The target is an integrase from Actinomycetes, or possibly one domain of it.

Target sequence: MREDAMTGRPQGMSREDLLTLPVAVDLETGNRALGLGRSKGYALAKRGQYPCKVLRLGNAYRVVTADLLELLGLAA

Its site combines two neighbouring surfaces: a helical stretch bearing R15, E16 and L19, and a helix carrying D67 to L72 that runs into the terminal loop, G73 to A76. The binder is an antibody Fv.

Starting sequence: VH: QITLKESGPTLVKPTQTLTLTCTFSGFSVDEPDKNPSWIRQPPGKALEWLALISGRDFKQNNPSLKSRLTVTKDTSKNQVVLTMTNMDPVDTATYYCARSEEKWYFDYWGQGTLVTVSS VL: DIQMTQSPSSLSTSVGDRVTITCRASQGISSYLAWYQQKPGKAPKLLIYEASKLQSGVASRFSGSGSGTDFTFTISSLQPEDVATYFCQQDNDFPLTFGQGTKLEIK

The two are predicted to dock like this:
Amino acid sequence: MREDAMTGRPQGMSREDLLTLPVAVDLETGNRALGLGRSKGYALAKRGQYPCKVLRLGNAYRVVTADLLELLGLAA
Amino acid sequence: QITLKESGPTLVKPTQTLTLTCTFSGFSVDEPDKNPSWIRQPPGKALEWLALISGRDFKQNNPSLKSRLTVTKDTSKNQVVLTMTNMDPVDTATYYCARSEEKWYFDYWGQGTLVTVSS
Amino acid sequence: DIQMTQSPSSLSTSVGDRVTITCRASQGISSYLAWYQQKPGKAPKLLIYEASKLQSGVASRFSGSGSGTDFTFTISSLQPEDVATYFCQQDNDFPLTFGQGTKLEIK
Repeated sequence: MREDAMTGRPQGMSREDLLTLPVAVDLETGNRALGLGRSKGYALAKRGQYPCKVLRLGNAYRVVTADLLELLGLAA
Repeated sequence: QITLKESGPTLVKPTQTLTLTCTFSGFSVDEPDKNPSWIRQPPGKALEWLALISGRDFKQNNPSLKSRLTVTKDTSKNQVVLTMTNMDPVDTATYYCARSEEKWYFDYWGQGTLVTVSS
Repeated sequence: DIQMTQSPSSLSTSVGDRVTITCRASQGISSYLAWYQQKPGKAPKLLIYEASKLQSGVASRFSGSGSGTDFTFTISSLQPEDVATYFCQQDNDFPLTFGQGTKLEIK
């Protein structure tokens, strides 16, 4: 079991987890993959400075999984 | 032809800071699918992964070394630099740079450089 | 951290023999395991990736299998040039971790 719940901080995701993500994910999932806190992740997305590609779909941010994987040194 | 070459001191004293440079040929460290990494091997012991920097500059460091590690990229020289503070004799090892492509296993390795930490 | 445990730690066998080395992960790693060969004084060489896929340019006598926690590396017919230490590495979770190695010698 990962230690993220015990520390109260976001933890990265395994390669297995990352490669099973849908083509777009919510901001919480992107933050977790990148080790970003909730407040910092949201601020970066709002400013258009999120480390990987983000789309605004209606009232939500969506992180593009393919770009997230590339940032992390992986491919789909 | 892809080559990786480590350079830096081979002897450091305890408490000193080690700086190692890896010079890459045959690809650019800026390519988004190339992931430089540092791995070390103490004499007669297992490989220990130290750090990875993705082609998009996402960094992962081995937490067992805490804040001792810094990895930076110098794209103008096609180099990646490892800095490791407060060296101790237990850090004596051969230090390798390596690379992965779109994965976290390593298809190309440098020849390695032995760094001895002693008085 | 995911510990990788190899067995045996050393092995001495004859040219032409089948060699089997195992690697066990302390947690499930799907198929995200690589095998390396390291000869004395040299850097590791990648042989197998994703548990069973043969790296380009690697002889077909090398193979791998397994998923989850239990993995096997096989040399179907040992050759003199295969004298080396063999390591597994998981690439599922950070930190990336290696097995402690299996030293292979010829009788």

Residues are numbered sequentially along each chain. All structures and binding effects here are computed rather than measured, so they may be mistaken. Each trial is compared with the parent sequence, the best design so far.

## Trial 1

Q: What does heavy-chain D33G do in CDR-H1?

A: Predicted affinity rises. The aspartate has no stable target contact, while glycine just grazes target E70 and G73. Removing a negative charge near E70 may help, as may a more flexible backbone. D33G joins the parent sequence.

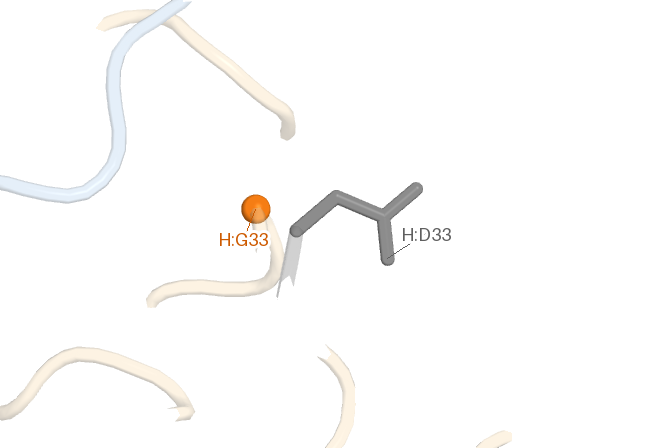
Heavy-chain D33G, with old side chains gray, new ones orange and target residues blue in the close-ups, though none is near enough to appear here. The close-ups each come from a single predicted structure, whose polar contacts are dashed; the text counts only contacts that most of the models share.

## Trial 2

Q: How does light-chain D91M in CDR-L3 fare?

A: Predicted affinity falls sharply. The aspartate forms a salt bridge with target R15, and the variant cannot be placed reliably on the target. Neutral methionine probably leaves the arginine's charge less well compensated.

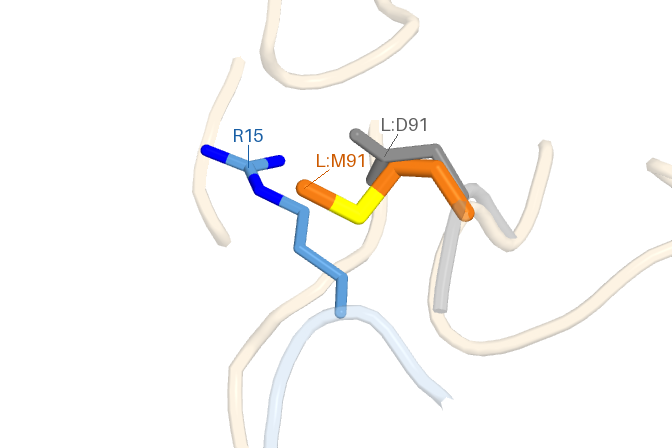
Light-chain D91M overlaid on the parent pose, with target R15.

## Trial 3

Q: What follows from heavy-chain R56K in CDR-H2?

A: Predicted binding is essentially unchanged. Arginine forms salt bridges with target D67 and E70, hydrogen-bonds to the P51 backbone and rests against E70 and L71. Lysine keeps only the packing, suggesting that a long, positive side chain suffices. The parent sequence retains arginine.

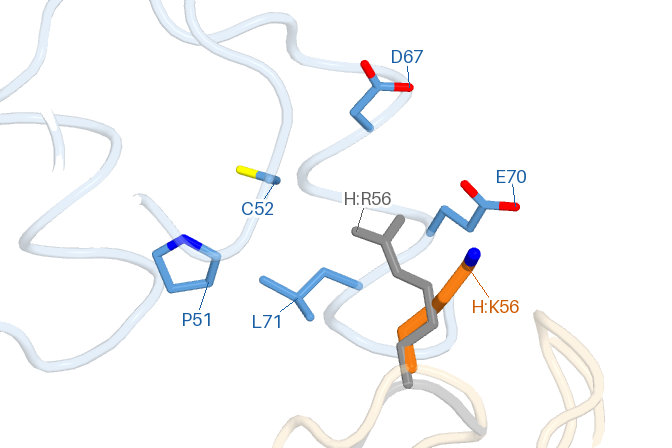
Heavy-chain R56K, with target P51, D67, E70 and L71.

## Trial 4

Q: What is the effect of light-chain Y32R in CDR-L1?

A: The variant is expected to be a much weaker binder. Tyrosine lies against target R15, E16 and L19, whereas arginine yields no dependable binding geometry. It likely sacrifices the ring's broad packing surface while bringing positive charge near R15.

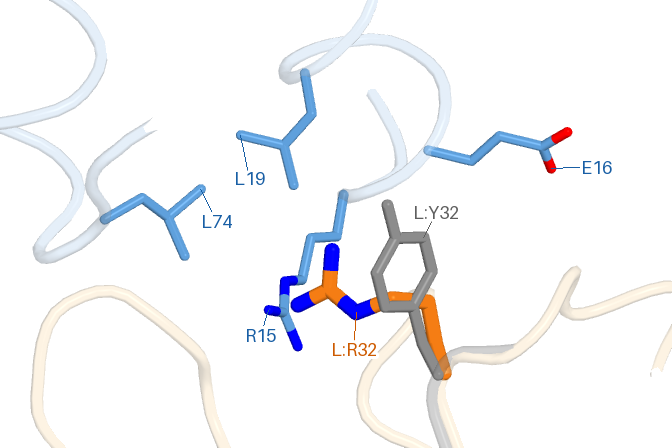
Light-chain Y32R overlaid on the parent pose, with target R15, E16 and L19.

## Trial 5

Q: What happens with heavy-chain Q60L in CDR-H2?

A: Predicted binding is greatly reduced. Glutamine has no persistent target contact, yet leucine leaves the bound arrangement uncertain. The contacts do not explain this result.

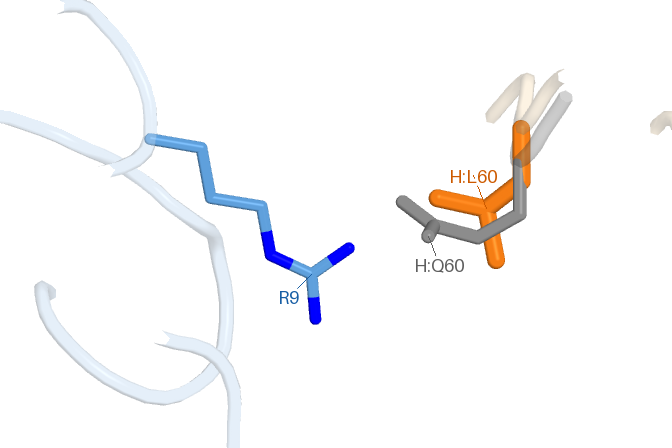
Heavy-chain Q60L overlaid on the parent pose, with target R9.

## Trial 6

Q: How does light-chain N92T in CDR-L3 compare?

A: Predicted affinity is lower. Threonine preserves the backbone-to-backbone hydrogen bond with target R15 but loses asparagine's bond to the E16 backbone. Light-chain S30 also stops touching target E16. The shorter, branched side chain may be unable to reach the same partner.

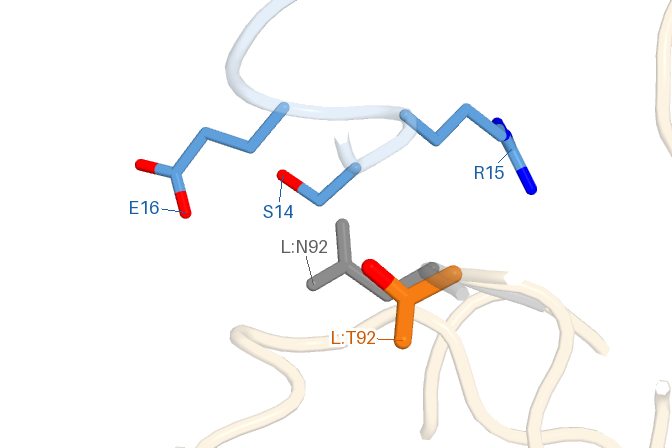
Light-chain N92T, with target S14, R15 and E16.

## Trial 7

Q: What does light-chain N92Q do at the same position?

A: It is predicted to impair binding severely. No trustworthy model of the complex emerges to show whether the bonds to target R15 and E16 survive. Glutamine carries asparagine's amide one carbon farther out, so both substitutions suggest that exact reach matters.

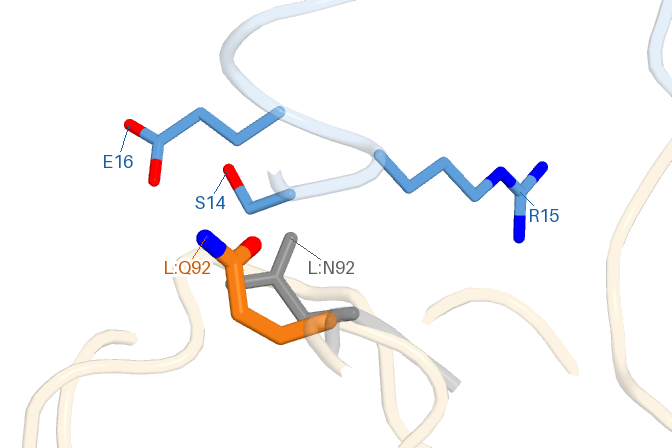
Light-chain N92Q overlaid on the parent pose, with target S14, R15 and E16.

## Trial 8

Q: How does heavy-chain W104F in CDR-H3 fare?

A: Predicted affinity falls steeply. Tryptophan spans both target surfaces, contacting R15 and L74 and hydrogen-bonding to the L72 backbone. The variant has no reliable placement, perhaps because phenylalanine is smaller and lacks the ring NH that donates this bond.

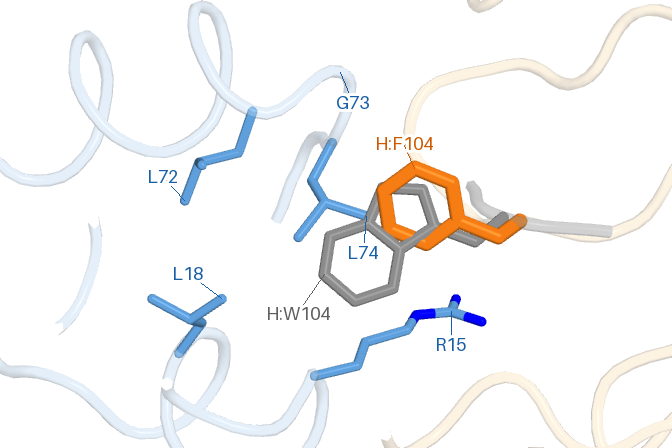
Heavy-chain W104F overlaid on the parent pose, with target R15, L72 and L74.

## Trial 9

Q: What comes of heavy-chain S54M in CDR-H2?

A: Predicted affinity is far lower. Serine hydrogen-bonds to the backbone of target L71, and with methionine the binding mode is unresolved. Methionine lacks the hydroxyl and may crowd the end of the target helix.

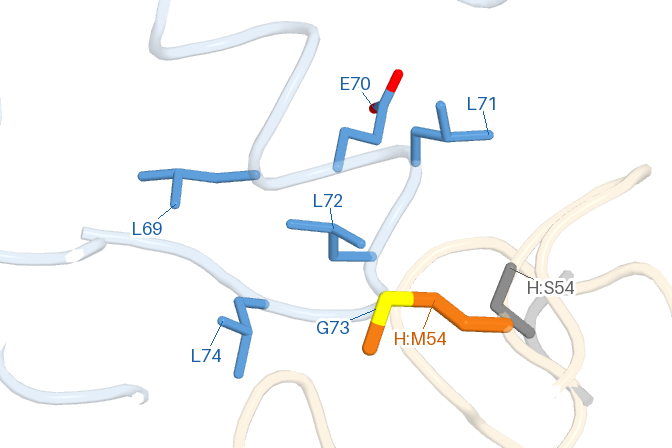
Heavy-chain S54M overlaid on the parent pose, with target L69 to L74.

## Trial 10

Q: What happens with heavy-chain S54D?

A: Predicted binding is strongly reduced. In place of serine's bond to target L71, there is no clearly defined complex. Aspartate is polar but normally cannot donate a hydrogen bond, and its charge probably suits the exposed carbonyl oxygens at this helix end poorly.

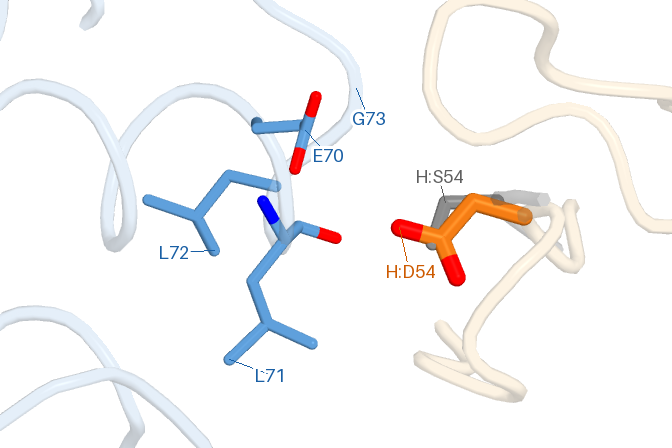
Heavy-chain S54D overlaid on the parent pose, with target E70 to G73.

## Trial 11

Q: What is the effect of heavy-chain R56T?

A: This variant is expected to be a far weaker binder. Arginine reaches target P51, D67, E70 and L71, while the threonine variant cannot be positioned with confidence. Since lysine is tolerated, the likely cause is lost length, lost positive charge or both.

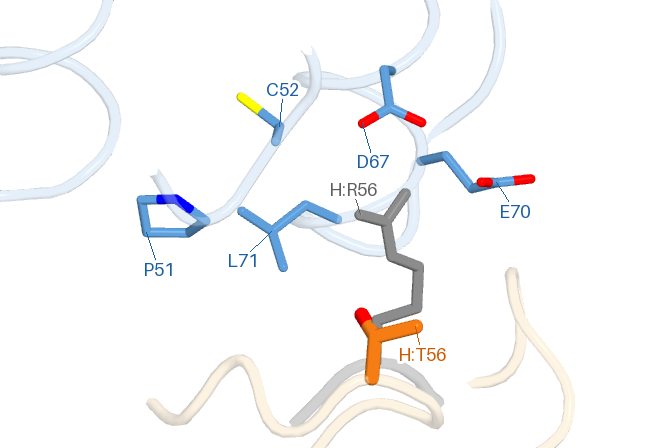
Heavy-chain R56T overlaid on the parent pose, with target P51, D67, E70 and L71.

## Trial 12

Q: How does heavy-chain S54T compare?

A: It is predicted to improve binding. Threonine keeps serine's hydrogen bond to the target L71 backbone and adds packing against L72 and G73. Unlike methionine and aspartate, it retains a hydroxyl, and its extra methyl group seems to fill the available space. S54T is carried forward alongside D33G.

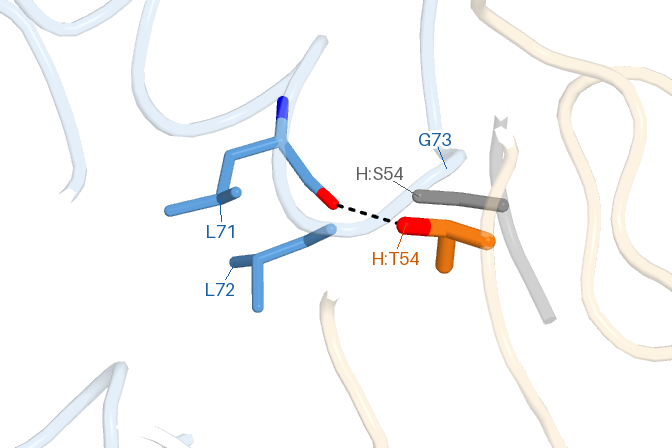
Heavy-chain S54T, with target L71, L72 and G73.

## Trial 13

Q: What does heavy-chain K103G do in CDR-H3?

A: Predicted affinity is higher. Lysine lies against target R15, putting two positive charges close together. Glycine gives up that contact but keeps the backbone hydrogen bond with target G73. Relief from repulsion plausibly outweighs the lost packing. K103G enters the parent sequence.

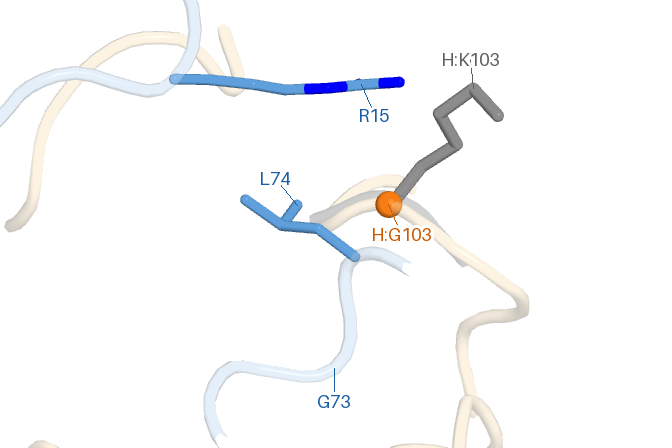
Heavy-chain K103G, with target R15, G73 and L74.

## Trial 14

Q: What follows from light-chain D91Y?

A: Predicted affinity falls substantially. Tyrosine still touches target R15 but cannot make aspartate's salt bridge. The antibody also shifts: heavy-chain P32 loses its packing against target A76, and heavy-chain E102 its packing against A75 and A76. Together with D91M, this suggests that the position needs negative charge, although added bulk may also hurt.

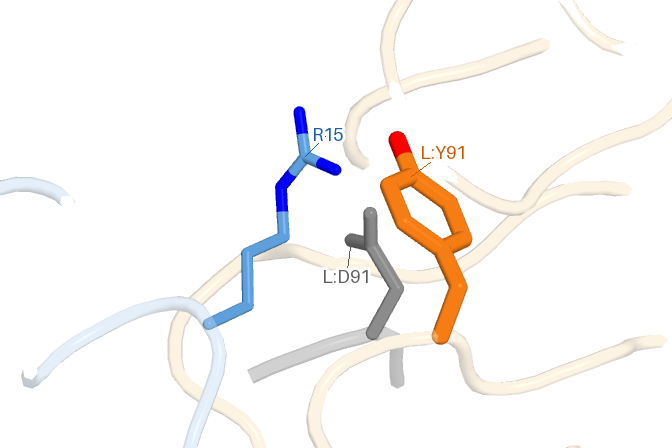
Light-chain D91Y, with target R15.

## Trial 15

Q: How does heavy-chain D57N in CDR-H2 fare?

A: Predicted affinity stays about level. Neither residue engages the target consistently, so this charge appears to matter little. The substitution is not kept.

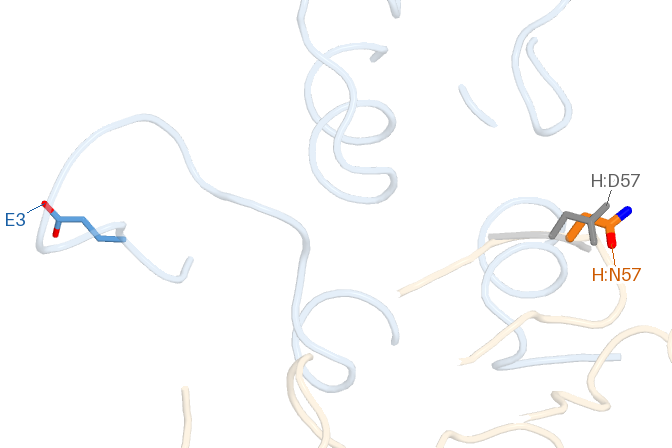
Heavy-chain D57N, with target E3.

## Trial 16

Q: What comes of heavy-chain K59L in CDR-H2?

A: Predicted binding is effectively unchanged. Neither lysine nor leucine makes a lasting target contact, which may explain the tolerance. The parent sequence keeps lysine.

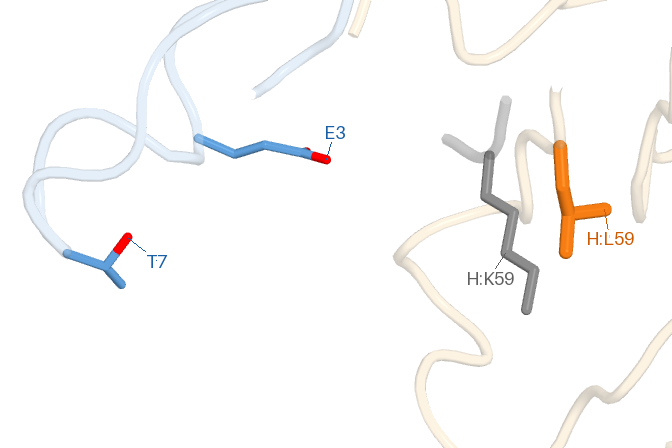
Heavy-chain K59L, with target E3 and T7.

## The resulting design

The best design of the series carries heavy-chain D33G+S54T+K103G, and its predicted affinity is far higher than that of the start.

Final sequence: VH: QITLKESGPTLVKPTQTLTLTCTFSGFSVDEPGKNPSWIRQPPGKALEWLALITGRDFKQNNPSLKSRLTVTKDTSKNQVVLTMTNMDPVDTATYYCARSEEGWYFDYWGQGTLVTVSS VL: DIQMTQSPSSLSTSVGDRVTITCRASQGISSYLAWYQQKPGKAPKLLIYEASKLQSGVASRFSGSGSGTDFTFTISSLQPEDVATYFCQQDNDFPLTFGQGTKLEIK

Its interface is modelled with confidence, and heavy-chain G33 now shares a backbone hydrogen bond with target A75.

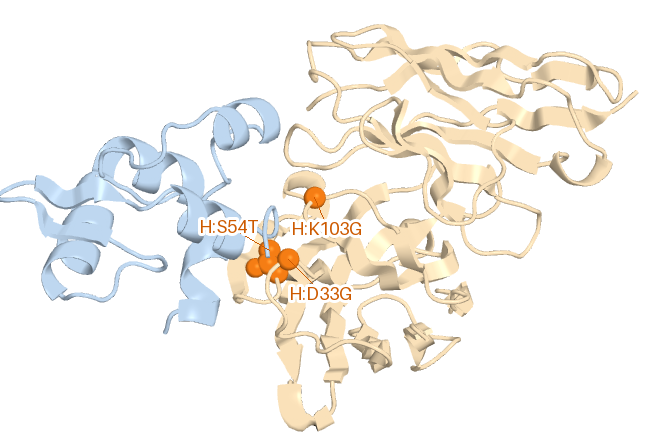
The final complex, with the target pale blue, the binder pale orange and side chains that differ from the start as orange spheres.

## What this target wants

Around target R15, the predictions favor acidic partners and aromatic packing. Light-chain D91 and E50 supply the salt bridges, although E50 is never varied, and light-chain Y32 and heavy-chain W104 supply the rings. Asparagine at light-chain 92 has the reach for the target E16 backbone, and glycine is preferred to lysine at heavy-chain 103.

Along target D67 to A76, they favor close-fitting residues that bond to exposed backbone: glycine at heavy-chain 33, a small hydroxyl side chain at heavy-chain 54, preferably threonine, and again heavy-chain W104. Heavy-chain 56 suits a long, positive side chain near target D67 and E70. Heavy-chain P32, N35, F58 and E102 also make modelled contacts, but their preferences are untested.

The predictions argue against positive charge beside target R15, bulky neutral replacements for light-chain D91, a long or acidic side chain at heavy-chain 54, a short neutral one at heavy-chain 56, and leucine at heavy-chain 60. Even conservative substitutions deserve caution when they move or remove a group that hydrogen-bonds to the target's backbone.